Scientist: The target is an HTH tetR-type domain-containing protein from Actinomycetes: MATKRTRMSASERREQLIAVARGLFAERGFDATSVEEVAARAQVSKPVVYEHFGGKEGLYAVVVDREITTISAAISSAITDPSAGPAADPDATTDGSGAPDASSSASRIAERAALALLTYIEDSPDGFRILSSGSDRAAGTYSTLLADVAIEVSGILASQFAAHDLDPRTAPLYAQMLVGIVAMPAQWWLENRSMSKEEVAAHMVNLAWNGLRGMKARPRLHSGSSGRTSGLNTEEPAAERTSDQT

The starting nanobody, numbered sequentially, is: EVQLVESGGGLVQPGRSLTLSCAASGFQFKNTMIGWYRQAPGKQRELVAAIGFLRISKADSVKGRFTISRDNAKNSIYLQMNSLRPEDTALYYCAILVGDESGGPGQFEDMYWGQGTQVTVSS

Co-folded model of the target and the binder:
């Protein structure tokens, strides 16, 4: 008793086309992918692709929208819901004294966000390749996501900086740096998978944690601008003040 | 019931501007990907512009001339068409590209279309 009449529904056909197209767009880019290739790979006629998507541009728009929605939801959940994803060991998020502080909160957020992003890359490497590609069509999509994440992280950091006698006006800068510490190596990891996602995330967190723990309220460059202008006489600070007080 | 109602089409001279509107109802508008397609006589429908969660997609032929925008409070999208050309003459459709009636994309079996609004650009 053959029921071959239960062919794919329109919804199943649409999903098949999206999956086939995602692979081709990731492999070849938008410009080098044709509706003919998508149709052939999906074993449908060209008009079916036009019917479902209005051609290559519509199909690409749907593929990208699905991938950015997936990754954005995962990252947003990781940074706003402490129960989402693998929570860090509380001991790993402390400075060894057991007391939470600004660097501990930022470190836990960085860990959850890093794992969410790396998990997405592990689960959908073709999707991430499309989103992070340097091509014109998707180039701004990943950057926009990262900018939105940076705004959220900046708000969290600003309140923590104020509570710890640090300048909250620098929170947007530190949010950019933390996003960069995660996002750039994650993109590198897509093509360099010798380390596990947990190993990569641990190194990201190690850099962010130790950097944030050591924050100074008034950081200075090693070139010591005030010491160089001896005629200007900020006097100070470096050799003169330490010599006097000894 | 899903409804997409296009308006704002008409006859315009080349180089002029026109704004299309699409009012939507019967689905969760906020999380959908929705946009404008056009069909010239004897041609397939083609994407003009779409607006989704974080991004806008446009056809190369309208880049720099057309702008899509979205008003979630009014369940509406708009297409501002500047520097119109005779080649832009078509029936313009509002369409749902990625639906989310219950919170999931792809809920609609086929792409849902409005009835269209005619844009004619002629001297």
């Amino acid at each position: 008793m053959a029921t071959k009449r239960t062919r794919m529904s329109a919804s199943e056909r649409r999903e098949q086309l999206i999956a086939v197209a995602r692979g081709l767009f990731a492999e070849r880019g938008f410009d080098a992918t044709s509706v003919e290739e998508v149709a052939a790979r999906a074993q449908v006629s060209k008009p079916v692709v036009y019917e479902h998507f209005g051609g290559k541009e519509g199909l690409y728009a749907v593929v990208v929208d699905r991938e950015i929605t997936t990754i954005s939801a995962a990252i947003s959940s990781a940074i706003t819901d402490p129960s989402a994803g693998p929570a860090a060991d509380p001991d790993a998020t402390t400075d060894g004294s057991g007391a939470p502080d600004a660097s501990s909160s930022a470190s836990r957020i960085a860990e959850r966000a890093a794992l969410a992003l790396l998990t997405y890359i592990e689960d959908s490497p073709d999707g991430f390749r499309i989103l992070s590609s340097g091509s014109d069509r998707a180039a701004g999509t990943y950057s926009t996501l990262l900018a939105d994440v940076a705004i959220e992280v900046s708000g969290i950091l600003a309140s923590q900086f104020a509570a710890h006698d640090l300048d909250p006006r620098t929170a947007p800068l530190y949010a950019q740096m933390l996003v960069g510490i995660v996002a750039m190596p994650a993109q590198w990891w897509l093509e360099n998978r010798s380390m596990s996602k947990e190993e990569v995330a641990a190194h990201m967190v190690n850099l962010a944690w130790n950097g944030l723990r050591g924050m100074k309220a008034r950081p200075r460059l090693h070139s010591g601008s005030s010491g160089r202008t001896s005629g200007l006489n900020t006097e100070e600070p470096a050799a003169e003040r330490t010599s006097d007080q000894t | 019931e899903v409804q997409l109602v296009e308006s704002g089409g008409g006859l315009v001279q080349p180089g002029r501007s026109l704004t299309l509107s699409c009012a939507a109802s019967g689905f969760q508008f906020k999380n959908t990907m929705i946009g404008w397609y056009r069909q010239a006589p004897g041609k397939q429908r083609e994407l003009v512009a779409a607006i989704g969660f974080l991004r806008i997609s446009k056809a190369d032929s309208v880049k720099g001339r057309f702008t899509i925008s979205r008003d979630n409070a009014k369940n509406s999208i708009y297409l501002q068409m500047n520097s119109l050309r005779p080649e832009d003459t078509a029936l313009y459709y509002c369409a749902i590209l990625v639906g989310d009636e219950s919170g999931g994309p792809g809920q609609f079996e086929d792409m849902y279309w409005g009835q269209g609004t005619q844009v004619t650009v002629s001297s």

Colleague: Every structure and binding outcome here is a computed prediction, not a measurement.

Scientist: The first step is Phe53Leu/Lys58Tyr. Binder Phe53 touches target Ser72 and makes a backbone hydrogen bond to Asp65, while Lys58 grazes target Arg137. What happens?

Colleague: The pair is predicted to be harmless but no help, so the start remains the working design. Leu53 only brushes target Asp65, and Tyr58 target Glu57, suggesting that neither old side chain is essential.

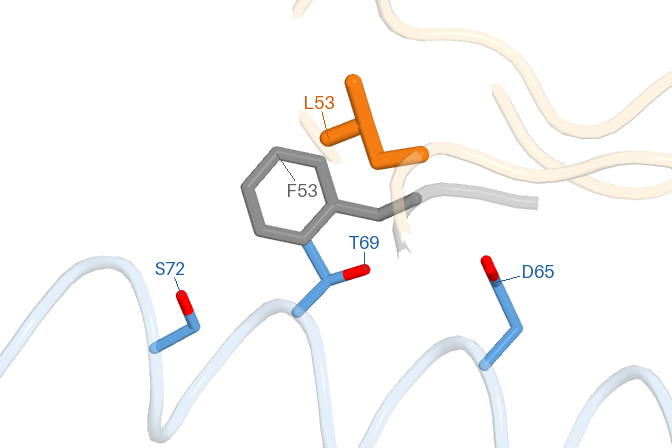
Phe53Leu, old side chain gray and new orange, with target Asp65, Thr69 and Ser72 in blue. Only one of the repeated predictions is pictured each time, with dashes for its possible hydrogen bonds; only those that persist from model to model count as bonds in the text.

Scientist: And Met33Leu/Arg55Leu? Met33 rests on target Ala61 and Asp65. Arg55 meets target Val64 and hydrogen-bonds to Thr141 and the Arg137 backbone.

Colleague: This is expected to be a stronger binder and becomes the working design. Both leucines contact target Ala61 and Asp65, and Leu33 adds Val62. Nonpolar packing on this helix may outweigh the hydrogen bonds lost from binder Arg55 and Phe53, though this step cannot separate the swaps.

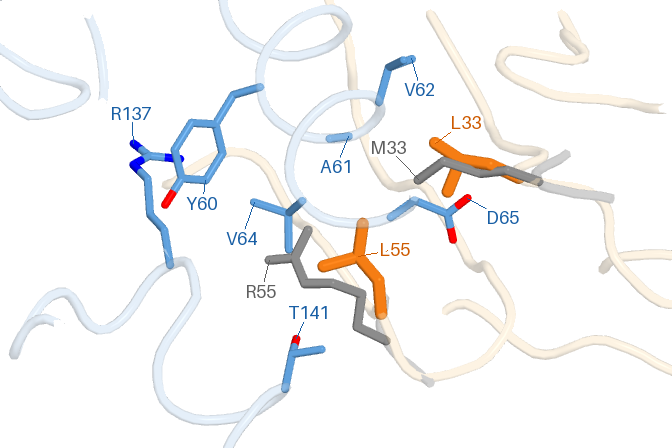
Met33Leu/Arg55Leu with target Ala61, Val62, Val64, Asp65, Arg137 and Thr141.

Scientist: What about Leu33Ile/Val98Met, where both old residues lie against target Val62?

Colleague: That variant is far less likely to bind, by the model, and has no reliable placement. Isoleucine's branching or methionine's length might crowd the helix.

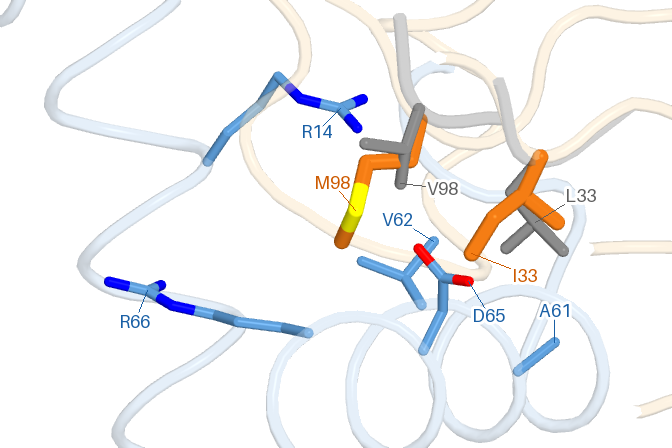
Leu33Ile/Val98Met overlaid on the earlier pose, near target Arg14, Val62 and Asp65.

Scientist: In Phe108Lys/Met111Arg, Phe108 skims target Ser11 and Arg14, and Met111 leans on target His52 and Phe53. How does that fare?

Colleague: Predicted binding is about unchanged, and the swaps are not kept. Lys108 makes no lasting contact, and Arg111 just reaches target Glu51. Binder Leu47 gains a backbone hydrogen bond to target Gly54 and contact with Gly58, perhaps compensating.

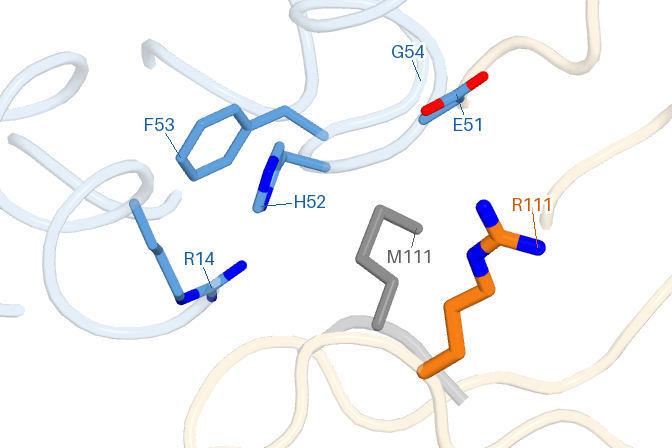
Met111Arg with target Glu51, His52 and Phe53.

Scientist: Leu33 nestles among target Ala61, Val62 and Asp65. What does Leu33Tyr do?

Colleague: It is predicted to be very harmful. No convincing complex emerges, plausibly because the ring is too bulky so near the helix.

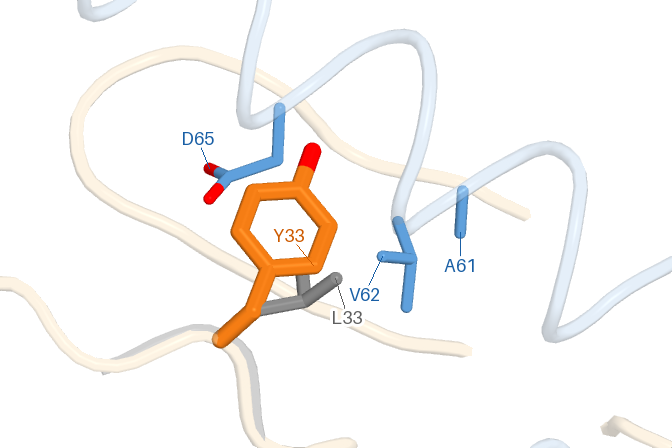
Leu33Tyr overlaid on the earlier pose, beside target Ala61, Val62 and Asp65.

Scientist: And Leu33Ile/Asp110Gly? It replaces that same leucine and an aspartate hydrogen-bonded to target His52.

Colleague: A weaker binder is expected. Ile33 keeps target Val62 and Asp65 but loses Ala61, while Gly110 gives up the hydrogen bond. Either loss could be responsible.

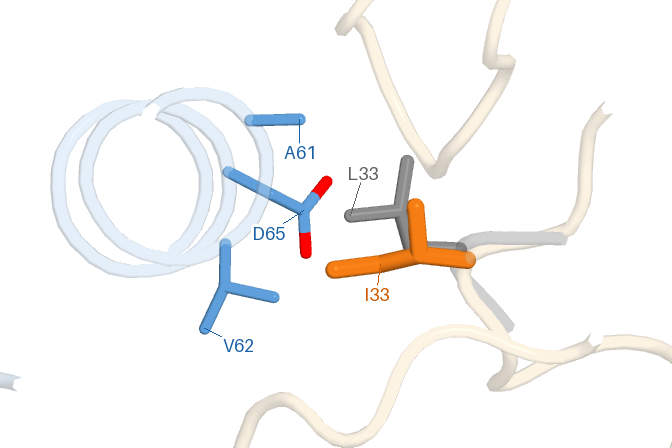
Leu33Ile with target Ala61, Val62 and Asp65.

Scientist: Starting from those same helix and histidine contacts, what about Leu33Ile/Asp110Ile?

Colleague: By the model, binding is much less likely, and the placement is uncertain. Only position 110 differs from the previous variant, so isoleucine seems worse there than glycine, perhaps by forcing greasy bulk into a polar spot.

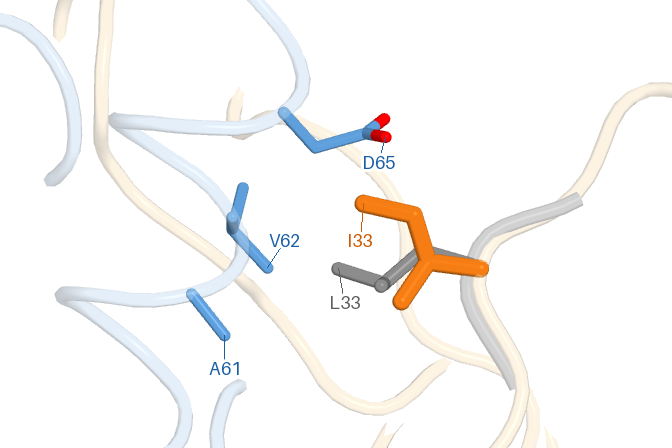
Leu33Ile overlaid on the earlier pose, facing target Ala61, Val62 and Asp65.

Scientist: Next is Leu54Phe/Glu109Asn. Leu54 touches target Ile68 and Leu145, while Glu109 hardly reaches target Arg14. What follows?

Colleague: The pair is predicted to be helpful and joins the working design. Phe54 keeps both contacts and adds target Ser72, Thr144 and Asp148, while Asn109 stays peripheral. The broader ring probably fills more space between the helices, although neither swap is tested alone.

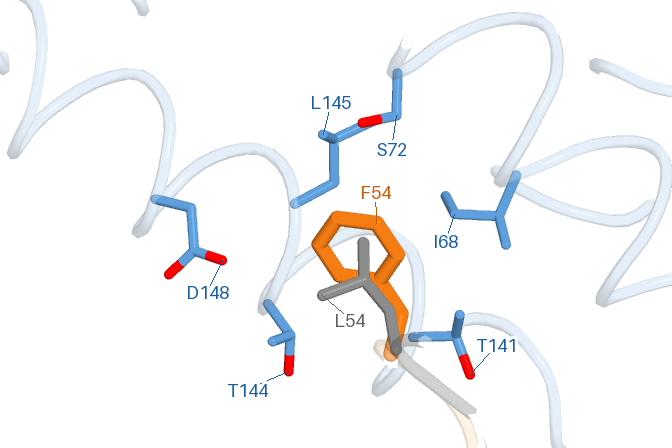
Leu54Phe with target Ile68, Ser72, Thr144, Leu145 and Asp148.

Scientist: Leu55 now lies on target Ala61 and Val64. What does Leu55Arg give?

Colleague: It is expected to be a weaker binder, so leucine stays. Arginine regains its hydrogen bonds to target Arg137 and Thr141 but leaves Ala61, and binder Phe54 loses target Thr144. Those bonds apparently do not repay the lost packing.

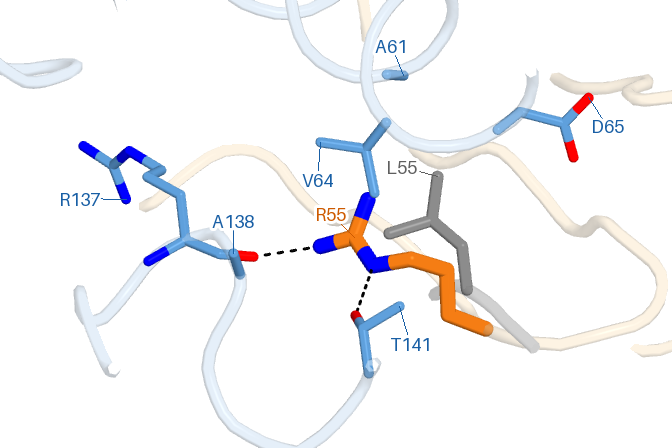
Leu55Arg with target Ala61, Val64, Arg137 and Thr141.

Scientist: How about Asn109Asp/Asp110Val? Asn109 grazes target Arg14, and Asp110 hydrogen-bonds to target His52.

Colleague: Together they are predicted to be very harmful, leaving no dependable pose. Valine's side chain cannot make that bond, which fits the other swaps at 110, but Asp109 may share the blame.

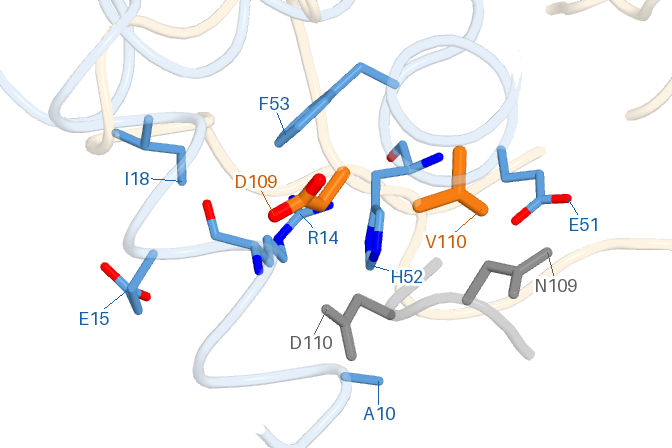
Asn109Asp/Asp110Val overlaid on the earlier pose, near target Arg14, Glu51 and His52.

Scientist: And Leu33Met, with the leucine still against target Ala61, Val62 and Asp65?

Colleague: The model makes this far less likely to bind and settles on no clear arrangement. Compact leucine may fit better than flexible methionine. Yet the start docks with Met33, so the contacts don't explain a drop this large.

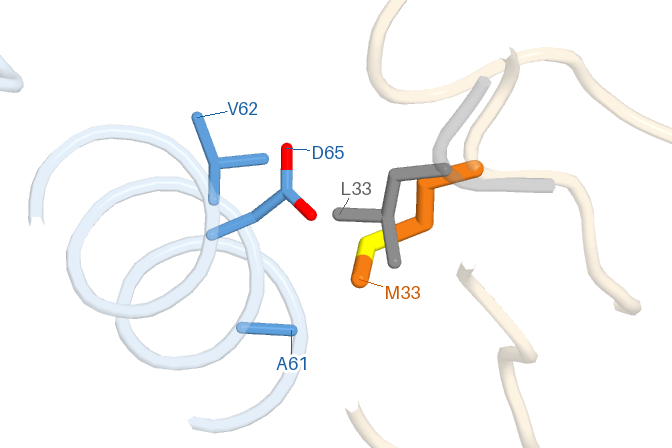
Leu33Met with target Ala61, Val62 and Asp65.

Scientist: Binder Ser57 only brushes target Glu57 and Ala61. What comes of Ser57Leu?

Colleague: A stronger binder is expected, and it becomes the working design. Leu57 presses against target Tyr60 and Ala61, probably covering nonpolar surface that small, polar serine leaves open.

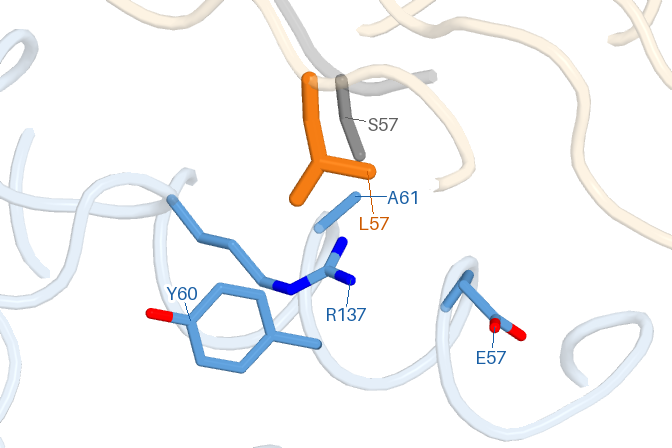
Ser57Leu with target Glu57, Tyr60 and Ala61.

Scientist: What about Leu33Arg/Met111Leu? Leu33 holds its patch around target Val62, and Met111 contacts target His52 and Phe53.

Colleague: This is predicted to be severely harmful, with no trustworthy complex. Arginine may be too long and polar for that patch, even beside target Asp65, though Leu111 could contribute.

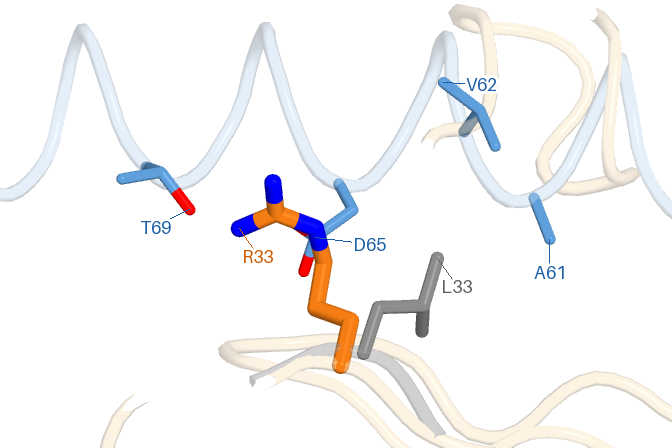
Leu33Arg overlaid on the earlier pose, near target Ala61, Val62 and Asp65.

Scientist: And Leu33Asp/Leu55Ile? Both leucines touch target Ala61, and Leu55 also meets Val64.

Colleague: It is expected to be a much weaker binder, and its placement is unresolved. A negative charge beside target Asp65 could be repelled, and isoleucine's shape may also fit poorly.

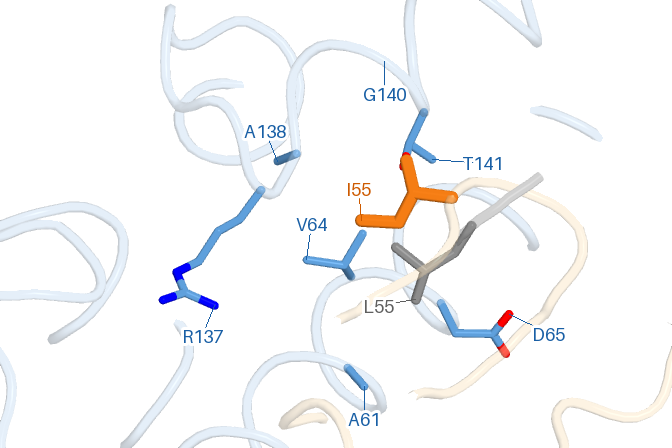
Leu55Ile overlaid on the earlier pose, near target Ala61, Val64 and Asp65.

Scientist: Which design ranks highest overall?

Colleague: The one carrying Met33Leu/Leu54Phe/Arg55Leu/Ser57Leu/Glu109Asn, which is expected to be a far stronger binder than the start: EVQLVESGGGLVQPGRSLTLSCAASGFQFKNTLIGWYRQAPGKQRELVAAIGFFLILKADSVKGRFTISRDNAKNSIYLQMNSLRPEDTALYYCAILVGDESGGPGQFNDMYWGQGTQVTVSS

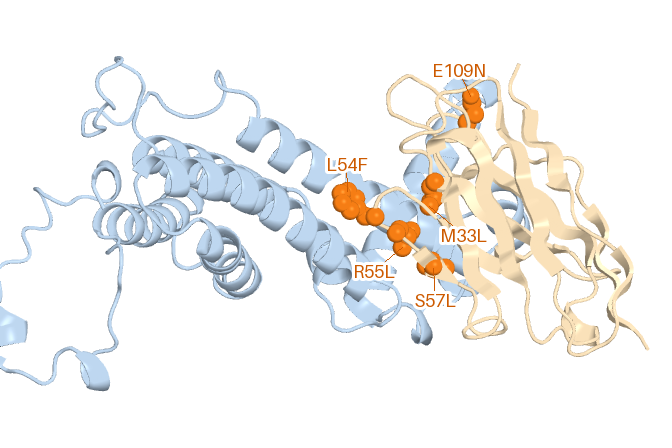
The final complex, target pale blue and binder pale orange, with side chains that differ from the start as orange spheres.

Scientist: So what does this target want from a binder?

Colleague: The predictions favor well-fitted nonpolar side chains along its helices. In CDR1, that means Leu33 against target Ala61, Val62 and Asp65. In CDR2, it means an aromatic ring at 54 between target Ile68 and Leu145, and leucines at 55 and 57 over target Tyr60, Ala61 and Val64.

In CDR3, they favor keeping polar Asp110 by target His52, although it never changes alone. Binder Leu97 and Val98 cover target Val62, while Met111 seems replaceable in at least one pairing. The framework contacts are never varied: Tyr37, Gln44 and Leu47 meet the target between Tyr50 and Gly58, and binder Asp60 forms a salt bridge with target Arg137.

The predictions argue against arginine at 55, branched nonpolar residues at 110 and, most consistently, replacing Leu33, since every variant that does so fares worse.